Biochemist: The target is a DUF2237 domain-containing protein, with this sequence: MHSNVRLITLFIFFVAVTSVKQSDEHHDDIDMSGKAFNVFGRPLTKCGSNPVTGFYRDGFCNTGPNDFGTHTVAAVVSDAFLQFSKKRGNDLTAPHPSFPGLKDGDRWCLCVSRWKEAYDARKEEGEAVVPRLDLEATHQKTLETVDLDILKKYQL

The starting minibinder is: QTFAEDLKNPEARRILAEYAKAERAGKSDETLLDIIVRMAKRFAGAHRFVKKAMGGNTKEFDKLMYI

Predicted starting complex, target first:
């Protein structure tokens, strides 16, 4: 991995040099970030900022075209969830410069499939494995994968 | 969308400038990768460019895209 980061640096310099001719200001992406709705159809509220969460690291469980993980579920993670998810290849406890590592009680915008994975395993792993949810902060796109009446069972 | 087209957006240019500053300051590969991930999360051309540049070794990048 480390050597490939330096190759990316070289390619970035190449693209920057070949693109210097740009003078136009482009703001189309800004318009799409201005409105988001929760699972109730109301304005999305902030999930948390300690640690700062969200796909865009702005504290909101917002989403966009490149959010392939659909980080829309505003959850309070437990140690049970963290250990379960770690065993399933989703280690949220290991820190990284832009990811502080999570501990019991932290708020995080979870990937929908990872929340559902825990929900689906609840009979074997126990109900404590399923994170409780701040549905005011949970983006409506979550409903494409999990029905609202299921989510409500875990509402804070 | 290409990476060159993404760089018409001022936010993409700010993130690229942050990357260049971090690289000059000798920041770790992990720090540089985190900035790359932020670019790739916001811009489709940047995402494709980074995946191509990394060749087959995208495991850590893909993981960071999903957290």
């Amino acid at each position: 991995m480390h050597s490939n980061v330096r190759l990316i640096t070289l390619f970035i310099f190449f693209v920057a040099v070949t693109s210097v001719k740009q003078s136009d200001e482009h703001h189309d992406d800004i318009d799409m970030s201005g409105k988001a709705f929760n699972v109730f159809g109301r304005p999305l509220t902030k999930c948390g900022s300690n640690p700062v969460t969200g796909f865009y690291r702005d504290g909101f469980c917002n989403t966009g075209p490149n959010d392939f993980g659909t980080h829309t579920v505003a959850a309070v993670v437990s140690d049970a969830f963290l250990q379960f998810s770690k065993k399933r290849g989703n280690d949220l406890t290991a820190p990284h410069p832009s990811f502080p590592g999570l501990k019991d009680g932290d708020r995080w915008c979870l990937c929908v499939s990872r929340w559902k994975e825990a929900y689906d395993a609840r009979k074997e792993e126990g109900e404590a494995v399923v994170p409780r949810l701040d549905l005011e902060a949970t983006h409506q796109k979550t409903l494409e994968t999990v029905d609202l009446d299921i989510l409500k069972k875990y509402q804070l | 969308q290409t990476f060159a087209e993404d760089l018409k957006n001022p936010e993409a240019r700010r993130i690229l400038a942050e990357y260049a500053k971090a690289e000059r300051a000798g920041k770790s590969d992990e720090t540089l990768l985190d900035i790359i991930v932020r670019m790739a999360k916001r811009f489709a051309g940047a995402h494709r460019f980074v995946k191509k540049a990394m060749g087959g070794n995208t495991k850590e990048f893909d993981k960071l895209m999903y957290i």

Structural biologist: Every structure and binding outcome here is a computational prediction, not an assay result.

Biochemist: The first round is A40L, in the binder's third helix. What happens?

Structural biologist: It gives a poorer predicted binder. The backbone of A40 hydrogen-bonds to N66 in a target loop, whereas the leucine variant cannot be placed reliably on the target. Leucine has the same backbone groups, so its bulk may be the problem. Alanine stays.

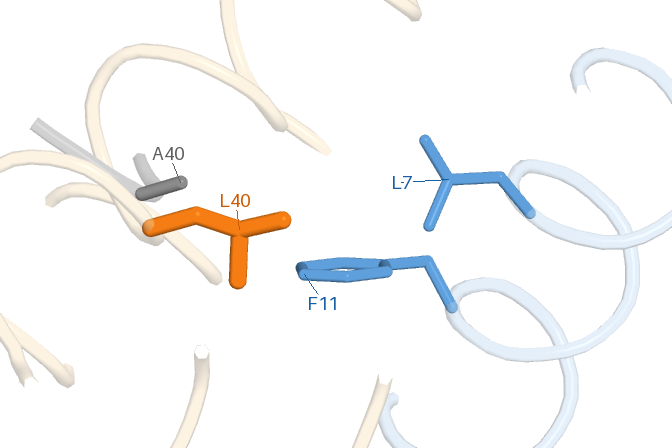
A40L beside target L7 and F11, with the old side chain gray, the new one orange and target residues blue. The close-ups each come from a single predicted structure, whose polar contacts are dashed; the text counts only contacts that most of the models share.

Biochemist: What about A44N, in the fourth helix?

Structural biologist: Predicted binding is about the same. Alanine only grazes target N66, while asparagine's amide hydrogen-bonds to it, and binder K41 gains contact with target Y56. The new bond may merely replace bonds to water. The change is not kept.

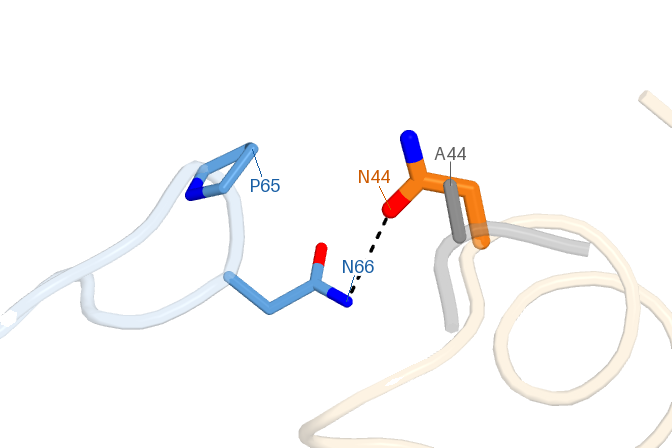
A44N with target P65 and N66.

Biochemist: And K41A with R42A, in the third helix?

Structural biologist: That is a far poorer predicted binder. K41 and R42 lie against target F55 and Y56, respectively, and hydrogen-bond to their backbones. With two alanines, no dependable binding arrangement emerges. Long side chains with polar tips plausibly suit this aromatic loop, but neither loss is isolated. Both original residues stay.

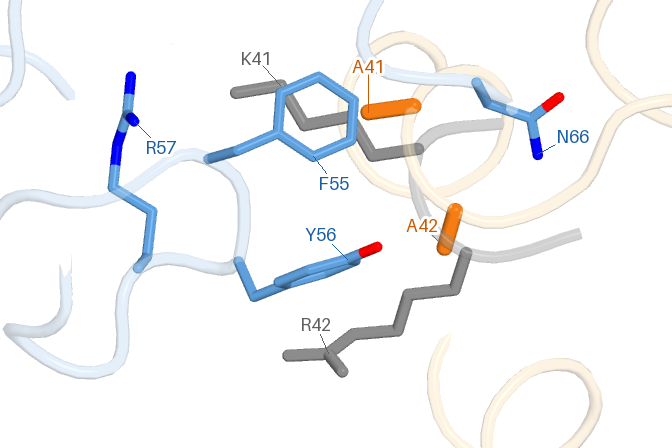
K41A and R42A with target F55, Y56, R57 and N66.

Biochemist: How does K59R fare, in the fifth helix?

Structural biologist: It is an equivalent predicted binder. The positive charge is conserved, and neither side chain consistently reaches the target, so the working design remains the starting sequence.

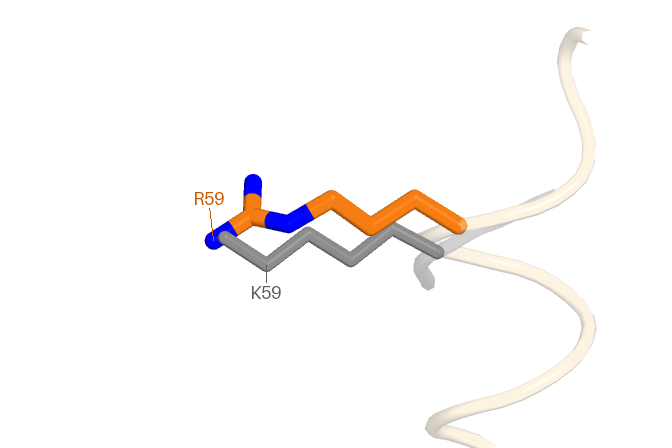
K59R, with no target residue close enough to be drawn.

Biochemist: What does pairing E30P with R42G do to the third helix?

Structural biologist: The result is a comparable predicted binder, though it sits differently on the target. Proline rests against target P97 as glutamate does, while glycine gives up arginine's contacts with target Y56. R42 therefore seems dispensable in this arrangement, but that does not prove K41A alone explains the double-alanine result. Neither change is adopted.

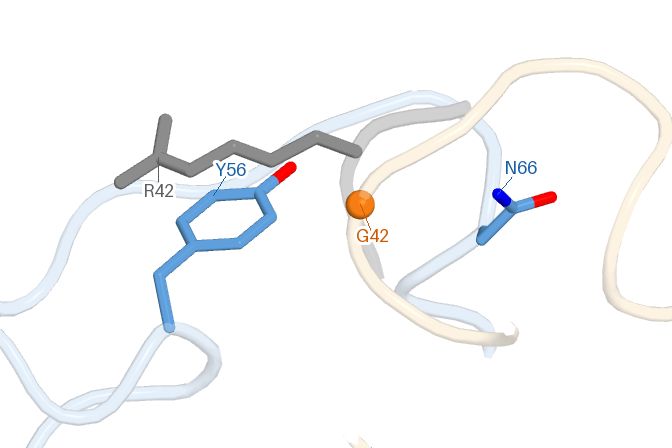
R42G with target Y56 and N66.

Biochemist: Next is F49V, in the fourth helix.

Structural biologist: The prediction hardly moves. Phenylalanine spans target F11 and V15, while the smaller valine reaches only F11. Binder V50 and A53 pick up target I8, and binder L7 picks up target A16, while the second helix loses some packing. These gains and losses may cancel. F49 stays.

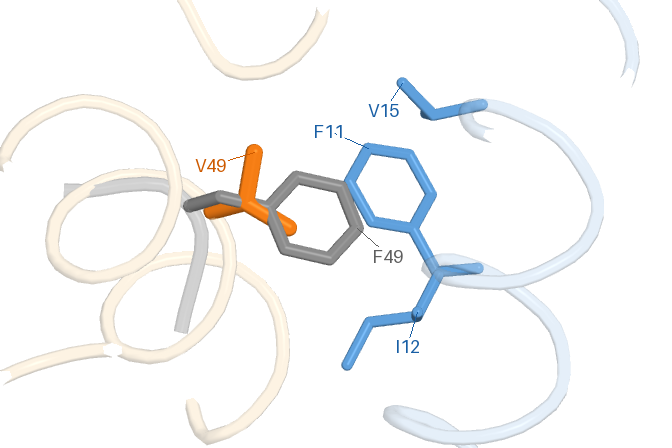
F49V with target F11, I12 and V15.

Biochemist: And E23P, in the second helix?

Structural biologist: It is neither a better nor a poorer predicted binder. Glutamate's contact with target T9 disappears, as does the hydrogen bond from binder Y19 to that threonine. Proline tends to disturb helices, but new contacts, including binder L32 with target T9 and binder L33 with target P97, may compensate. The working design keeps E23.

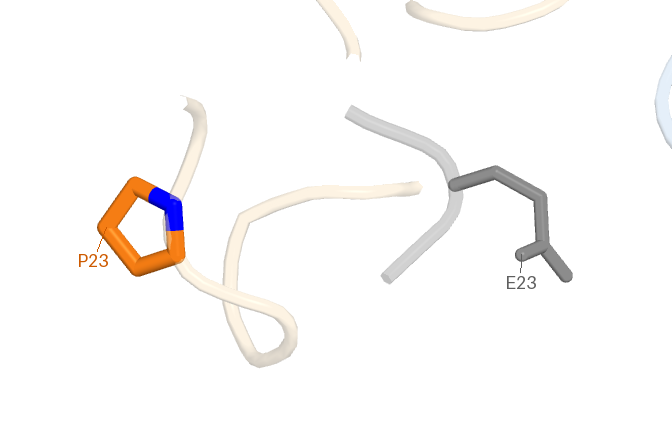
E23P, with the old binder laid onto the new pose and no target residue near enough to be drawn.

Biochemist: What comes of H47Y, in the fourth helix?

Structural biologist: A better predicted binder, which becomes the working design. Both rings lie against F68 in a target loop, and binder F49 loses contact with target V15. Tyrosine's larger ring may fit the phenylalanine more fully, although the contacts alone do not explain the gain.

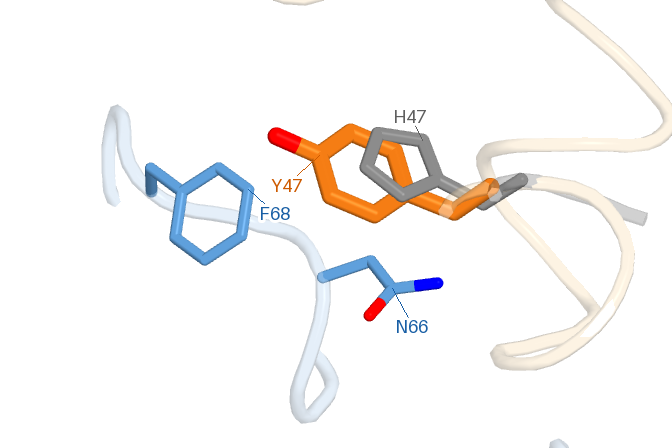
H47Y with target N66 and F68.

Biochemist: Then Y47E, together with F43L in the loop before that helix?

Structural biologist: This pair makes a poorer predicted binder. F43 only brushes target N66, while L43 bonds to it through its backbone. Glutamate still meets target F68, but the binder shifts. A carboxylate is probably a less suitable partner for that ring than histidine or tyrosine, though F43L could share the responsibility. Both changes are dropped.

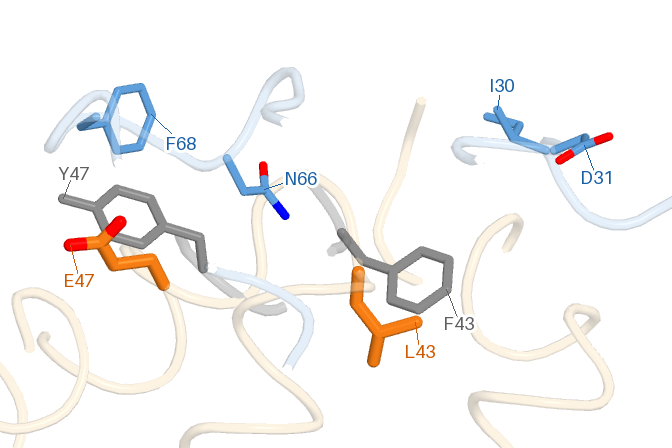
Y47E and F43L with target I30, D31, N66 and F68.

Biochemist: Back at binder position 44, what does A44T do?

Structural biologist: It yields a better predicted binder and is carried forward. Threonine skims target P65 as well as the N66 that alanine grazes. Elsewhere, binder E23 gains a salt bridge to target R6 and binder F49 regains target V15, while binder D34 loses its bond to the backbone of target S98. Since asparagine's direct hydrogen bond brings no gain, threonine may act indirectly, by adjusting how the helices sit.

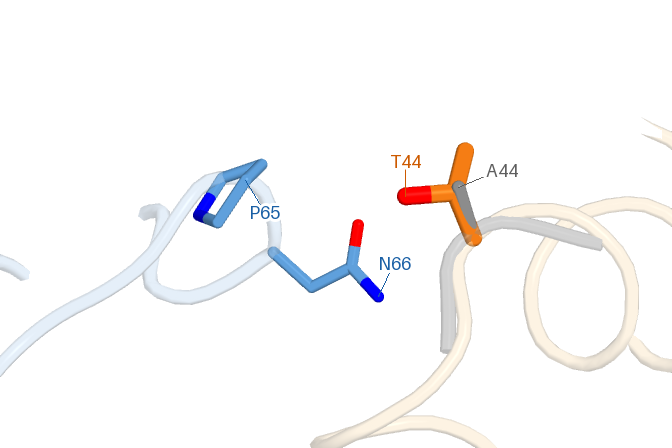
A44T with target P65 and N66.

Biochemist: How about R13S, in the second helix?

Structural biologist: Predicted binding is essentially unchanged. Arginine makes only glancing contact with target V20, and serine with target K21, so this position seems peripheral. R13 remains.

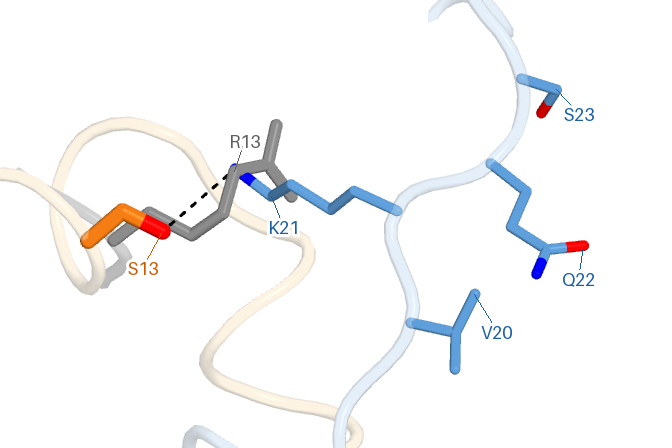
R13S with target V20, K21, Q22 and S23.

Biochemist: And D29E with R42F, at opposite ends of the third helix?

Structural biologist: The variant is a poorer predicted binder, so it is set aside. Glutamate preserves aspartate's salt bridge to target R6 and adds a hydrogen bond to target H2. Phenylalanine touches target I30 and Y56 but lacks arginine's bond to the Y56 backbone. Glycine also lacks that bond and is tolerated alongside E30P, so added bulk at either position may matter more.

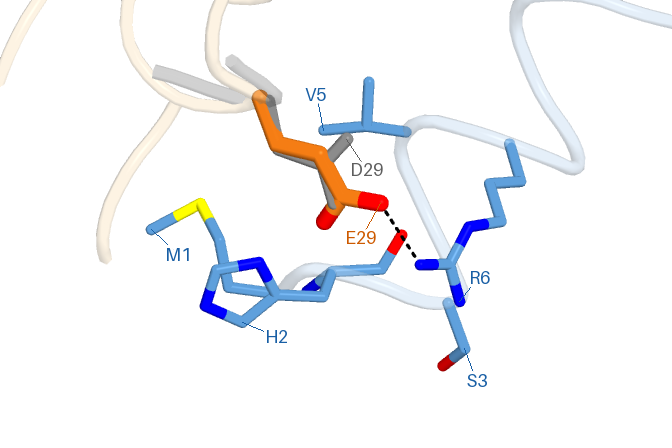
D29E with target M1, H2, S3, V5 and R6.

Biochemist: What happens with L7V, in the first helix?

Structural biologist: It is a similar predicted binder. Leucine contacts target V20, while valine contacts target V15. Nearby hydrophobic packing rearranges, and binder E23 loses its salt bridge to target R6. This surface seems to accept either side chain, and L7 stays.

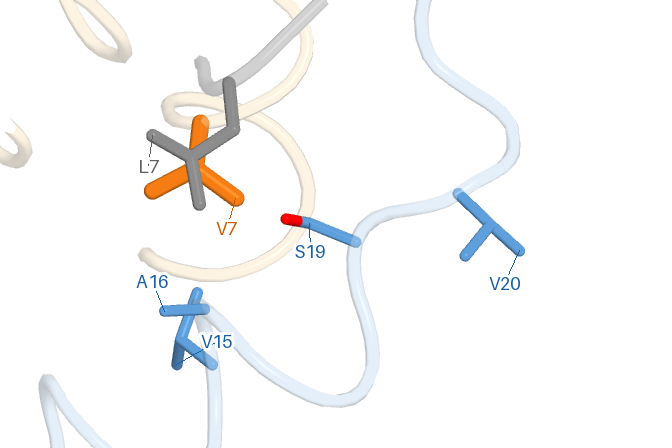
L7V with target V15, A16, S19 and V20.

Biochemist: What about Y19L and A20R, neighbors in the second helix?

Structural biologist: Together they make a better predicted binder, and both enter the working design. Tyrosine hydrogen-bonds to target T9; leucine gives up that bond but nestles against target T9, I12 and F13. Arginine, like alanine, touches F13, and binder L16 moves from target I12 to that same ring. The backbone of binder K27 also bonds to target R6. Broader nonpolar coverage of the target's helical face may explain the gain, but neither change can be credited alone.

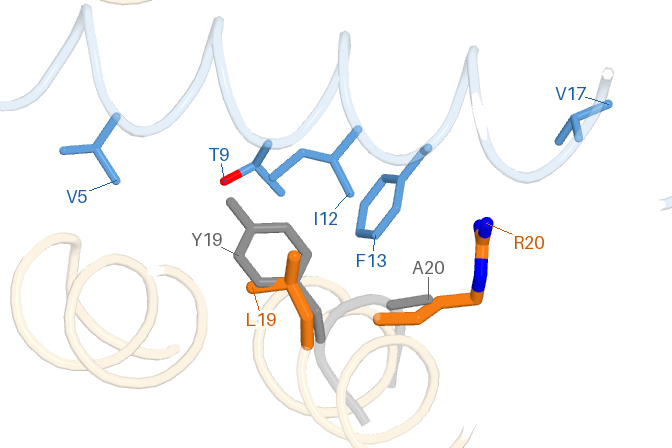
Y19L and A20R with target V5, T9, I12, F13 and V17.

Biochemist: And N57K, in a binder loop, with M65F in the fifth helix?

Structural biologist: As a predicted binder, it is level with the working design. Lysine loses asparagine's contact with target M1. Phenylalanine settles against target F55 and F68, where methionine only skirts the target's loops. The effects may offset each other, and neither change is kept.

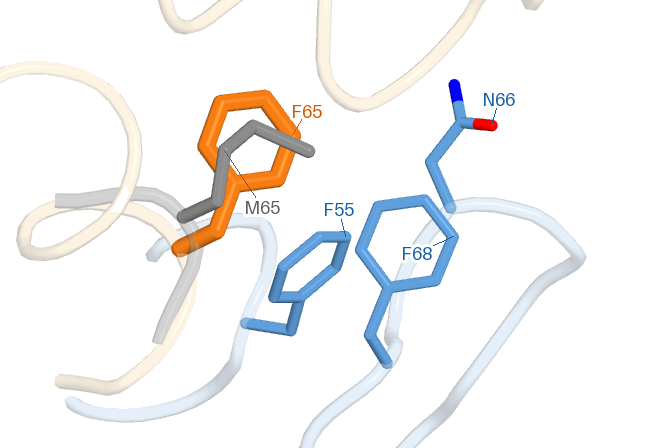
M65F with target F55, N66 and F68.

Biochemist: How does the round with D34T in the third helix and Y66E in the fifth turn out?

Structural biologist: It produces a better predicted binder, and both are kept. Aspartate's hydrogen bonds to target H96 and S98 give way to threonine's faint contact with target P97 and S98. Glutamate loses tyrosine's packing against target F68 and G69 but retains the backbone bond to target H71. Those losses do not explain an improvement. However, binder K63 and I67 now meet target H96, and binder L64 moves from there to target P97, so the binder's C-terminal end may sit more snugly against that loop.

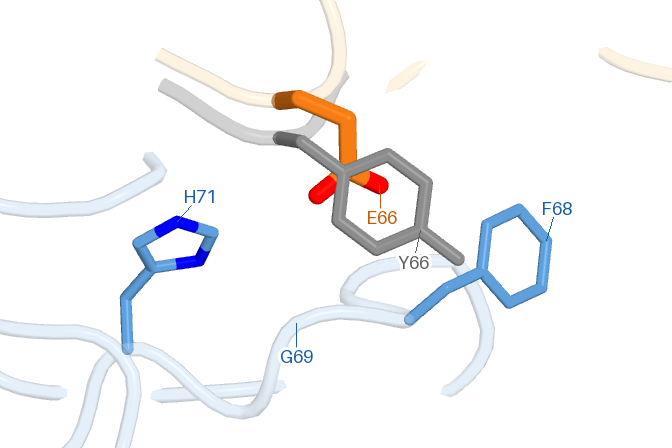
Y66E with target F68, G69 and H71.

Biochemist: Which design is best overall?

Structural biologist: The one carrying Y19L, A20R, D34T, A44T, H47Y and Y66E. It is a far better predicted binder than the start, with a confidently modelled interface. Its sequence is: QTFAEDLKNPEARRILAELRKAERAGKSDETLLTIIVRMAKRFTGAYRFVKKAMGGNTKEFDKLMEI

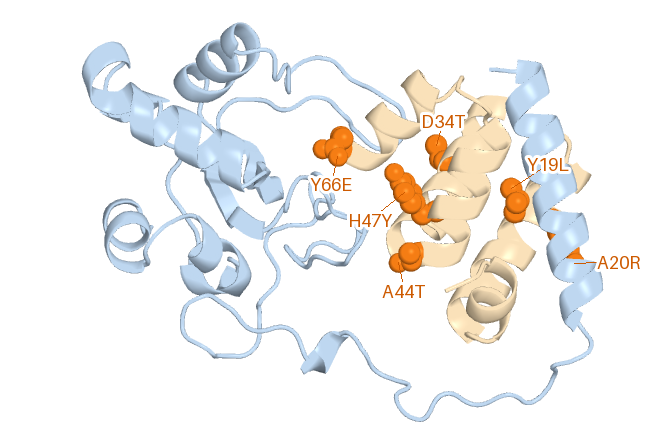
The whole final complex, with the target pale blue, the binder pale orange and side chains that differ from the start as orange spheres.

Biochemist: So what does this target want from a binder?

Structural biologist: The predictions favor covering two regions. The target's helical face, including I8, F11, I12, F13, V15 and A16, takes nonpolar side chains from binder F3, L7, L16, L19, I36, F49, A53 and M54. Beside that patch, the acidic binder D29 pairs with target R6.

The target's loops take a mixture of packing and backbone hydrogen bonds. Here the predictions favor tyrosine at binder position 47 against target F68, threonine at 44 and a small residue at 40 beside target N66. The long side chains of binder K41 and R42 reach target F55 and Y56, while binder K63, L64 and I67 cover target H96, P97 and F99.

They argue against leucine at binder position 40 and, most strongly, against trimming both 41 and 42 to alanine. F43L with Y47E and D29E with R42F are also disfavored, though only as pairs. An extra hydrogen bond is no guarantee of better predicted binding, and some of the favored designs give up such bonds while gaining packing.